Student: The target is an ester cyclase from Sphingomonadaceae, and the starting design is a 63-residue minibinder.

Target sequence: MSAPALAGPAENSETGKRVFLEKMGQGRFDRLDEIYGPGFVAHGVDRSYTLDEDNASGKEWRRAVPDLKVEVLRTVAEGDFVAVYWHASGTNSVAAAGLPGLGGKAAMDGMTFFRFENGRIVEEWSVMDIATMMRQLAPPPKP

Starting design: MSRYEEFVDMIFKNEELREWFVEKFDRVKDTIIEVIKVAPEDYREFLEELLKRYEEYKKERGR

Modelled complex:
Amino acid sequence: MSAPALAGPAENSETGKRVFLEKMGQGRFDRLDEIYGPGFVAHGVDRSYTLDEDNASGKEWRRAVPDLKVEVLRTVAEGDFVAVYWHASGTNSVAAAGLPGLGGKAAMDGMTFFRFENGRIVEEWSVMDIATMMRQLAPPPKP
Amino acid sequence: MSRYEEFVDMIFKNEELREWFVEKFDRVKDTIIEVIKVAPEDYREFLEELLKRYEEYKKERGR
Repeated sequence: MSAPALAGPAENSETGKRVFLEKMGQGRFDRLDEIYGPGFVAHGVDRSYTLDEDNASGKEWRRAVPDLKVEVLRTVAEGDFVAVYWHASGTNSVAAAGLPGLGGKAAMDGMTFFRFENGRIVEEWSVMDIATMMRQLAPPPKP
Repeated sequence: MSRYEEFVDMIFKNEELREWFVEKFDRVKDTIIEVIKVAPEDYREFLEELLKRYEEYKKERGR
């Protein structure tokens, strides 16, 4: 489905929430053309990612935390931008996504910022405390 | 002015989002400072602007 001809901030906000509630929270990777636009890039801590790479990362997170729950706590939309504050939690029972799979609880707050064109997401930035969570999930140092 | 400045300004000019963002950012600030030291330019500049605006807001409120 193409983006609505008159997509505005409210519609963009709903589309941004689908990333967290549908794609990440429910594992729905089959509606990407309703969410993302051409030329999508996600800016990460190490490099920028294509949509395929970002989706593969999301699937690895869901594999590492099979009981993943994602909540959207707040959104704000203005102009072509949407900010989403979210919380993700679950049990890291599988070694994937760089997580050790030792059965520890995984929880993380994040803030994601989207830029839209024509009702579709074309650019993404996020802030989240992955390092602290990974230290908590790591095996204890050997004696 | 970078595009990150305008983008981050959107967060801080909306009172409701700003208050939510600042409350939660308190929990991650130290990690963000560490990431800024090693992140690639596009991500680092985003984080630097975010941190700058967060600190300006906290100063105005914490004095």

How does this binder sit on the target?

Tutor: The prediction cannot place it with any certainty, so there are no contacts to rely on at the outset. All structures and binding outcomes here are computational estimates, and none has been measured.

Student: Trial 1 makes the replacements F7V/Y43L/F46L in the binder. What happens?

Tutor: It comes out behind in the prediction, so the starting design remains the current lead. Three aromatic rings, one in helix 1 and two in helix 3, give way to smaller aliphatic groups. Neither design has a reliable placement, so contacts cannot explain the decline.

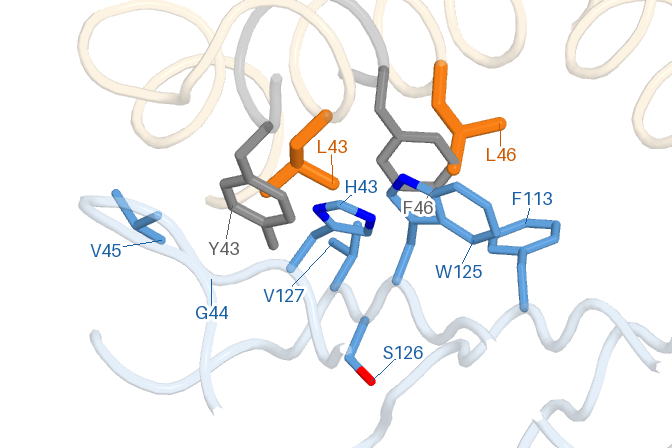
Y43L and F46L near target V45, F113 and W125, with old side chains in gray, new ones in orange and target residues in blue. The close-ups each come from a single predicted structure, whose polar contacts are dashed; the description keeps to bonds found in a majority of the models.

Student: What about R3M, in helix 1?

Tutor: The prediction is essentially level, and the replacement is not kept. Methionine removes a positive charge, but the binder's position stays unresolved.

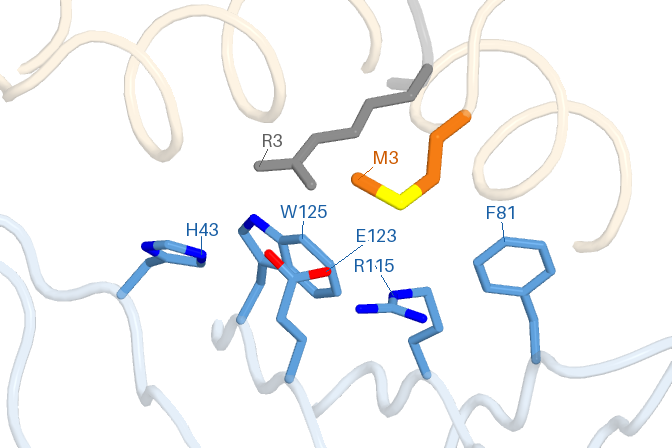
R3M beside target F81, R115, E123 and W125.

Student: Trial 3 is F7M/L47N. How does it do?

Tutor: It comes out far ahead in the prediction and becomes the current lead. The binder now has a defined placement, with M7 of helix 1 nestled against target F81, F113 and W125. N47, in helix 3, makes no consistent target contact. Flexible methionine may fit that aromatic patch better than a rigid ring, although the paired change prevents crediting it alone.

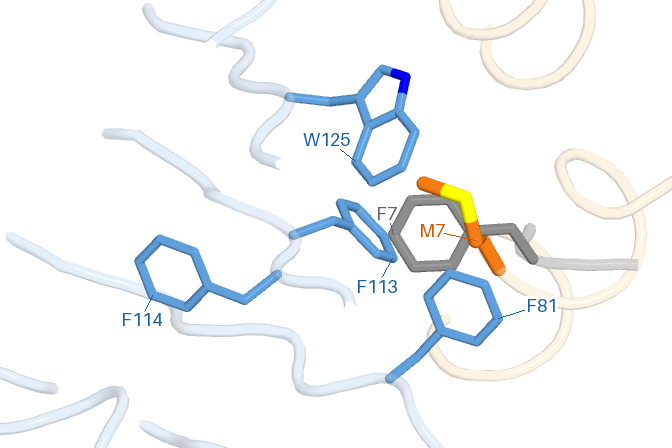
F7M with target F81, F113 and W125.

Student: And Y43W/L50I, both in helix 3?

Tutor: That pair is computed to be strongly unfavorable. Binder Y43 lies against target H43, G44 and V45 and hydrogen-bonds to the backbone of target S126. Tryptophan keeps the packing but loses that bond. Isoleucine at 50 only grazes target V127, where leucine makes fuller contact, and binder V28 and A39 lose their contacts with target V127 and V45, respectively. Either replacement could be responsible.

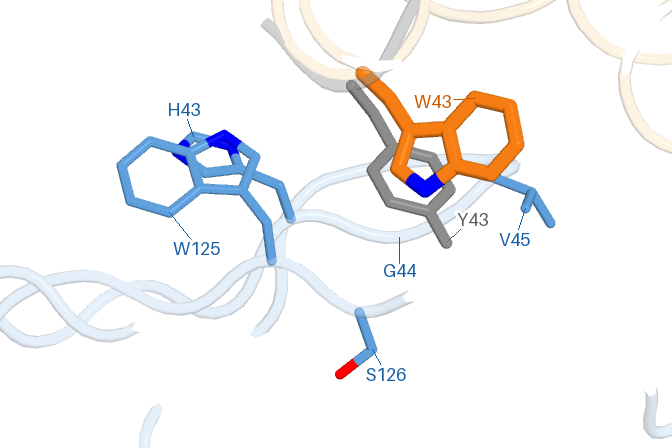
Y43W near target H43, G44, V45 and S126.

Student: What does M10R/T31I/Y43I do?

Tutor: It falls far behind in the prediction, with no dependable placement. In the current lead, M10 of helix 1 covers target V76, A77, E78, F81, V82 and A83, while T31 of helix 2 just brushes target A131. Arginine may be costly on that mostly nonpolar patch, and I43 cannot supply tyrosine's hydrogen bond, but the effects are not separated.

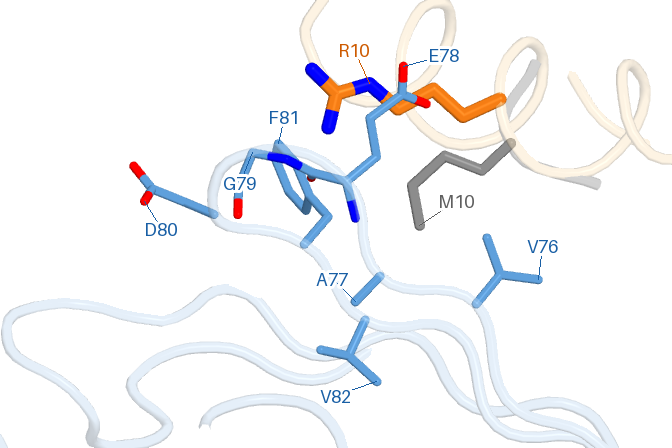
M10R, overlaid on the earlier design's pose, near target V76, E78 and F81.

Student: Trial 6 brings Y4W/E16D. What is the result?

Tutor: Strongly unfavorable, by the computation, and the placement becomes uncertain. Binder Y4 in helix 1 normally meets target W125, and E16 in helix 2 forms a salt bridge with target R74. The larger ring may crowd its neighbor, or aspartate may be too short for the bridge despite keeping the charge.

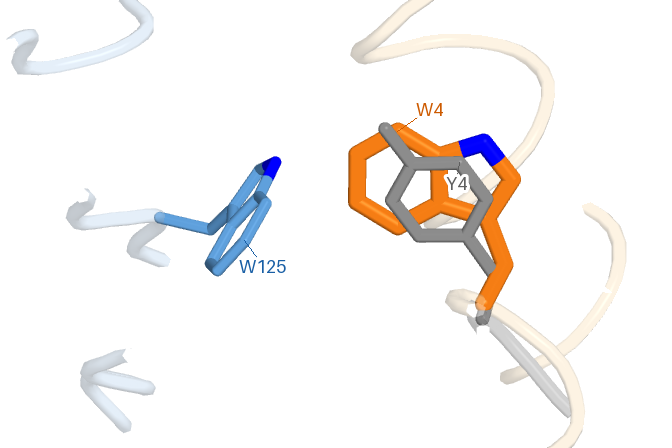
Y4W beside target W125.

Student: How about W20I, in helix 2?

Tutor: This one comes out ahead in the prediction and is carried forward. Tryptophan touches target Y85, D109 and M111, whereas isoleucine keeps only Y85. Meanwhile, binder F25 gains contacts with target G110, M111 and V127. Removing bulk plausibly lets the rest of the helix settle closer.

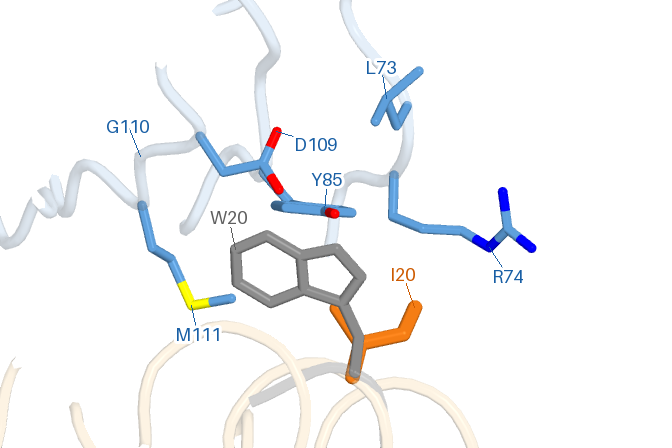
W20I with target Y85, D109 and M111.

Student: What follows from D42S, in helix 3?

Tutor: It is computed to be highly unfavorable. Binder D42 rests against target H43 and has a backbone hydrogen bond to target W125. Serine still touches H43 and hydrogen-bonds to it, but the W125 bond disappears. Binder F25 and A39 lose contacts while K24 and F46 gain some, suggesting that aspartate helps set the binder's alignment.

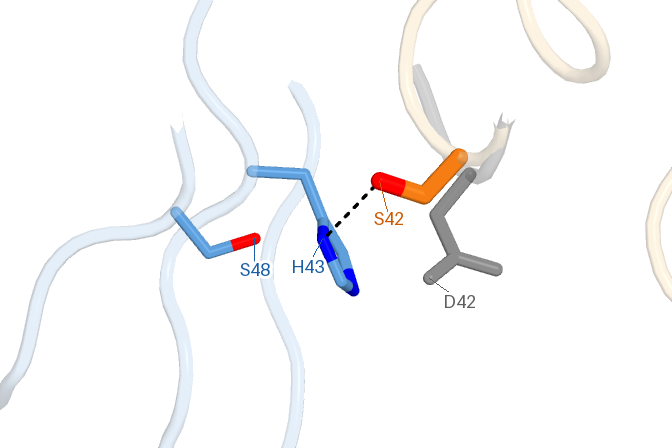
D42S near target H43 and S48.

Student: Trial 9 is I20K. Where does it land?

Tutor: Far behind the current lead in the prediction. Lysine still reaches target Y85, but binder E6, E16 and F25 lose their packing with target F81, R74 and G110, respectively, though binder K24 gains target D109. Of the residues tried here, a compact hydrophobic one seems to fit best; lysine's charge may also sit poorly near target R74.

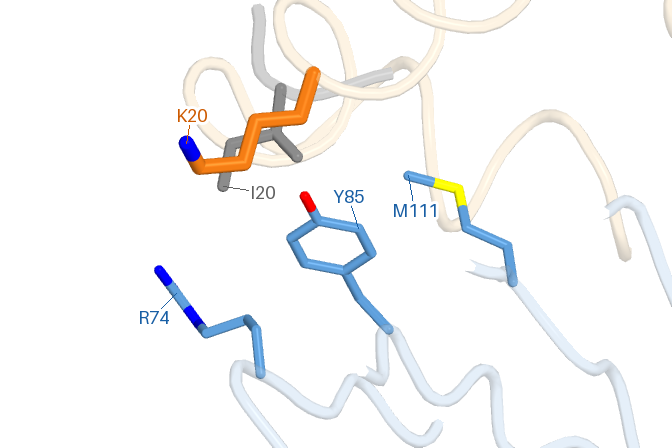
I20K beside target R74, Y85 and M111.

Student: And M7Y/V28R?

Tutor: Together they are computed to be very unfavorable, leaving no trustworthy placement. Tyrosine puts a rigid, hydroxyl-bearing ring where M7 fits among target F81, F113 and W125. Arginine adds length and charge where V28, in helix 2, touches target D129. This trial cannot distinguish the two effects.

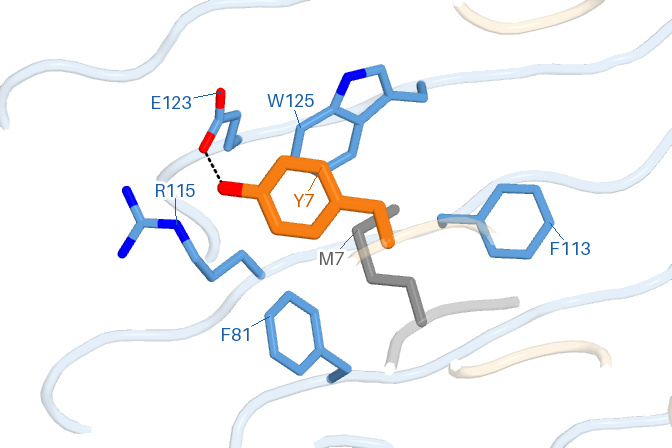
M7Y with target F81, F113 and W125.

Student: What does V28R do by itself?

Tutor: It also comes out far behind in the prediction and loses the defined placement. Target D129 might look like a salt-bridge partner, but there may be too little room for arginine where valine sits. Since V28R alone suffices for a large loss, the preceding trial says little about M7Y.

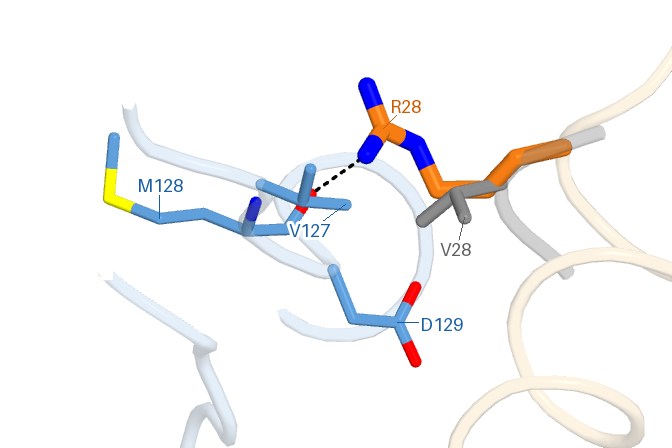
V28R near target V127, M128 and D129.

Student: Trial 12 combines S2E/R27Y/Y43A. How does that fare?

Tutor: The prediction puts it far behind. Binder position 2, in a loop, has no lasting target contact either way. In helix 2, Y27 touches target D129 but cannot keep arginine's salt bridge to it. A43 merely skims target G44, giving up the ring's packing and the bond to target S126. Both losses are plausible causes.

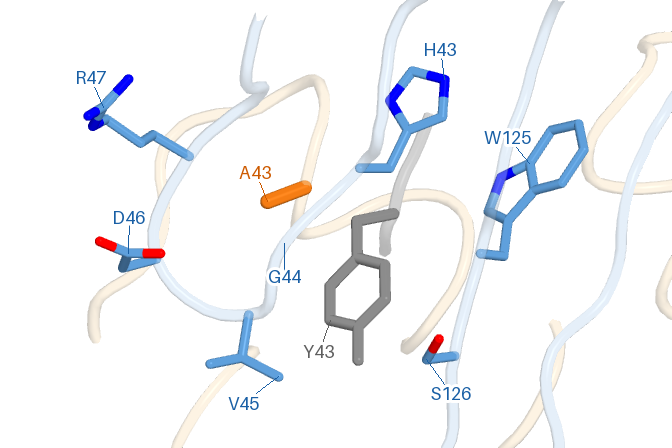
Y43A with target H43, G44, V45 and S126.

Student: What about E6D/L17N/Y43L?

Tutor: This set is computed to be strongly unfavorable. In helix 1, the shorter D6 no longer reaches target F81. In helix 2, N17 keeps target V76 but trades leucine's packing against target R74 for a hydrogen bond. L43 retains tyrosine's packing partners without the bond to target S126, and binder F25 loses contacts too. New interactions, including a salt bridge from binder R27 to target D109, apparently do not compensate.

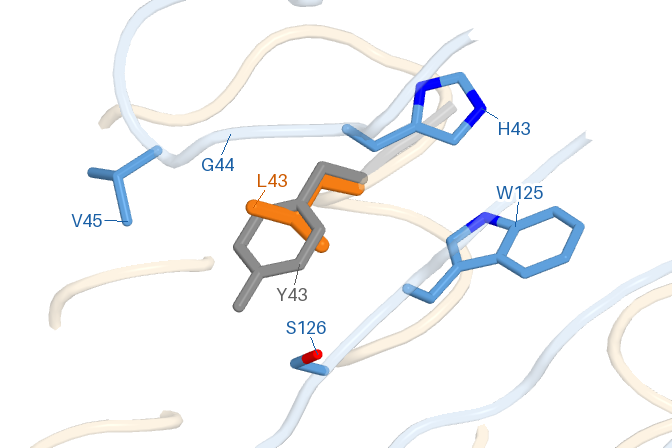
Y43L beside target H43, G44, V45 and S126.

Student: Trial 14 is E6F/L50I. What changes?

Tutor: It comes out about even in the prediction, so the current lead stays. F6 keeps target F81 and adds target E78. I50 has only glancing contact with target V127, which binder F46 now meets. This tolerance hints that Y43W is the costlier replacement in trial 4, although F6 could be masking a penalty.

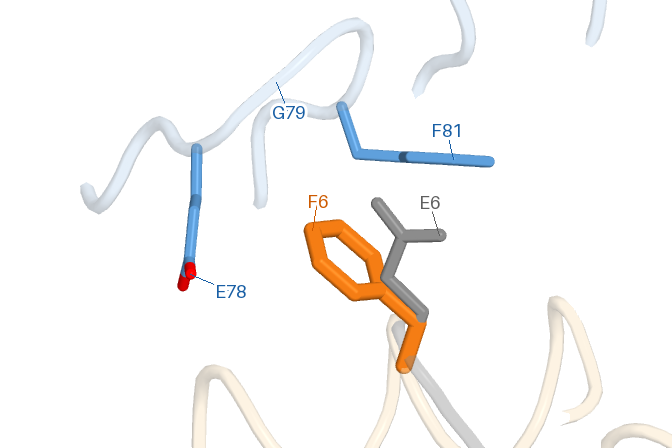
E6F near target E78, G79 and F81.

Student: And Y4R/R27E/V38F?

Tutor: The variant trails far behind in the prediction and cannot be placed reliably. R27E turns a salt bridge with target D129 into likely repulsion. Y4R removes the ring lying against target W125, and V38F adds bulk where helix 2 lightly meets target V45. Any of these could contribute.

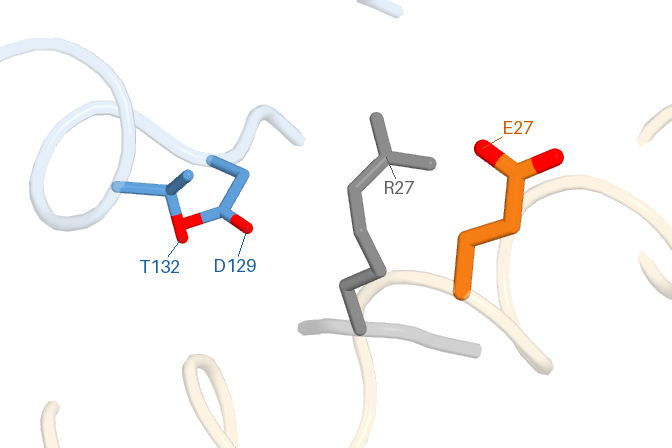
R27E with target D129 and T132.

Student: How does P40N/Y43Q turn out?

Tutor: It is computed to be highly unfavorable. Binder P40, in the loop before helix 3, leans on target D46; asparagine instead makes hydrogen bonds with the backbone of target G44 and V45. Q43 only brushes its surroundings and lacks the bond to target S126. Added hydrogen bonds need not repay lost packing, since polar groups must give up water to form them.

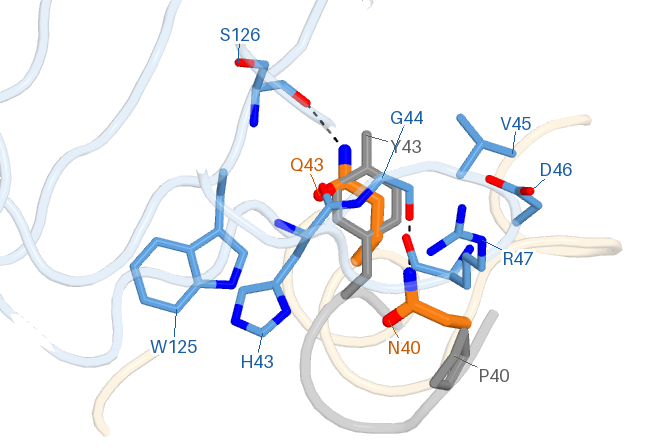
Y43Q and P40N near target G44, V45, D46 and S126.

Student: Trial 17 makes R3H/I32V/Y43A. What is the outcome?

Tutor: It lands far behind in the prediction. Binder R3 touches target W125 and forms a salt bridge with target E123, close to the like-charged target R115. Histidine hydrogen-bonds to E123 and contacts target F81, R115 and W125. V32, in helix 2, loses a faint contact with target V127, and A43 again surrenders most of tyrosine's interactions. That last loss is a recurring suspect, though it is not isolated.

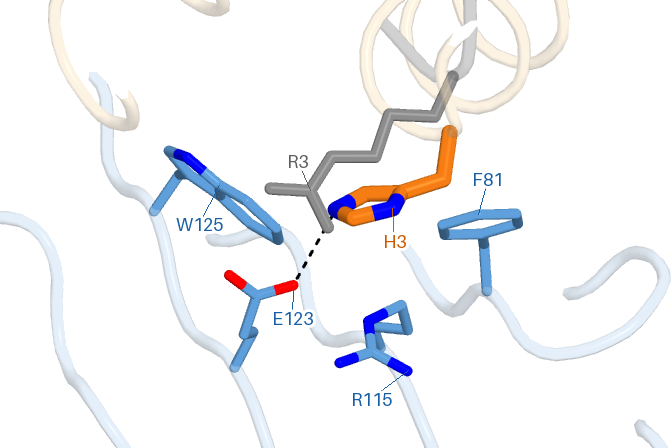
R3H beside target F81, R115, E123 and W125.

Student: What about P40N alone?

Tutor: The computation finds it strongly unfavorable, and the placement becomes uncertain even with binder Y43 present. Beyond touching target D46, proline restricts the backbone, so it may hold the loop in a shape that positions helix 3.

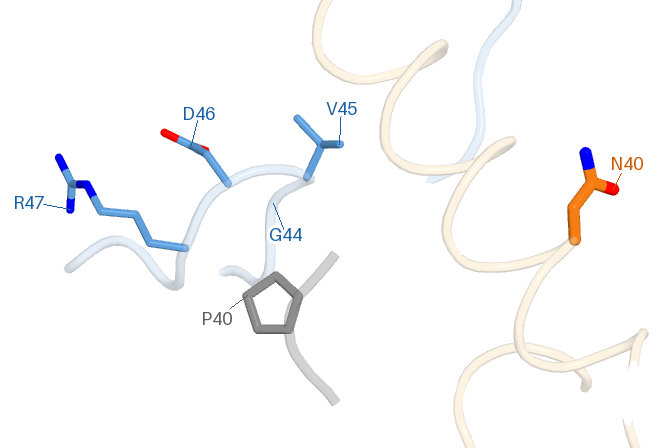
P40N, overlaid on the earlier design's pose, near target G44, V45 and D46.

Student: Trial 19 is R3M/L17F/N47L. How does it compare?

Tutor: It comes out ahead in the prediction and becomes the current lead. Where L17 meets target R74 and V76, phenylalanine also spreads across target T75, A83, Y85 and M111. M3 lies against target F81 and W125, giving up the salt bridge to target E123 but also the like charge beside target R115. L47 just grazes target V127. Elsewhere, binder I20 gains target M111 while binder I11 and F25 lose it. F17's wider coverage is an appealing explanation, but the three replacements are not separated.

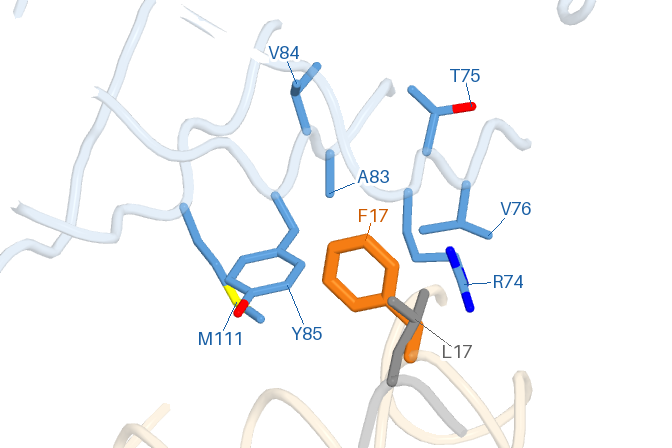
L17F with target R74, V76, A83, Y85 and M111.

Student: Which design is best overall?

Tutor: That one, which comes out far ahead of the start in the prediction and has a confidently modelled interface. It carries R3M/F7M/L17F/W20I, with position 47 back to its original leucine.

Final design: MSMYEEMVDMIFKNEEFREIFVEKFDRVKDTIIEVIKVAPEDYREFLEELLKRYEEYKKERGR

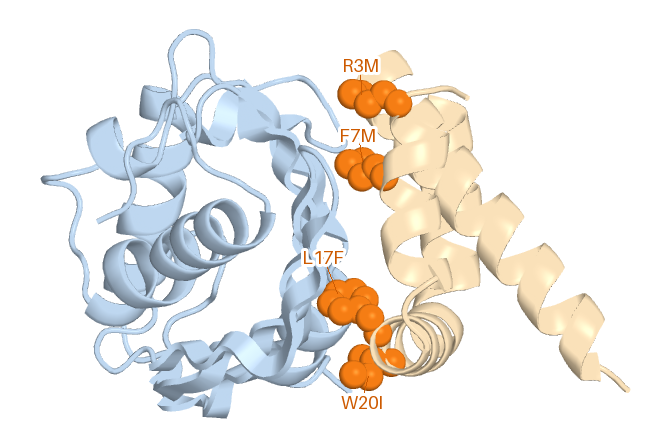
The final complex, with the target in pale blue, the binder in pale orange and side chains that differ from the start as orange spheres.

Student: So what does this target want from a binder?

Tutor: The predictions favor hydrophobic coverage of its strands. Binder M3, Y4, M7 and F46 gather around the aromatic patch of target F81, F113 and W125, while flexible M10 and aromatic F17 cover the area around target V76 and A83. Against target Y85, compact isoleucine at binder position 20 is preferred to tryptophan or lysine. Complementary charges accompany this packing: binder K13, E16 and K24 pair with target E78, R74 and D109, respectively.

Around target H43 to D46, the predictions favor keeping binder P40, D42 and Y43. Tyrosine offers both a ring and a hydrogen bond to the backbone of target S126, and every variant replacing it falls behind, though always alongside other replacements.

The clearest things to avoid are the single replacements I20K, V28R, P40N and D42S. Predicted binding seems to depend on side chains that let the helices settle together on the target, so judge any new charge or hydrogen bond by what happens across the whole interface.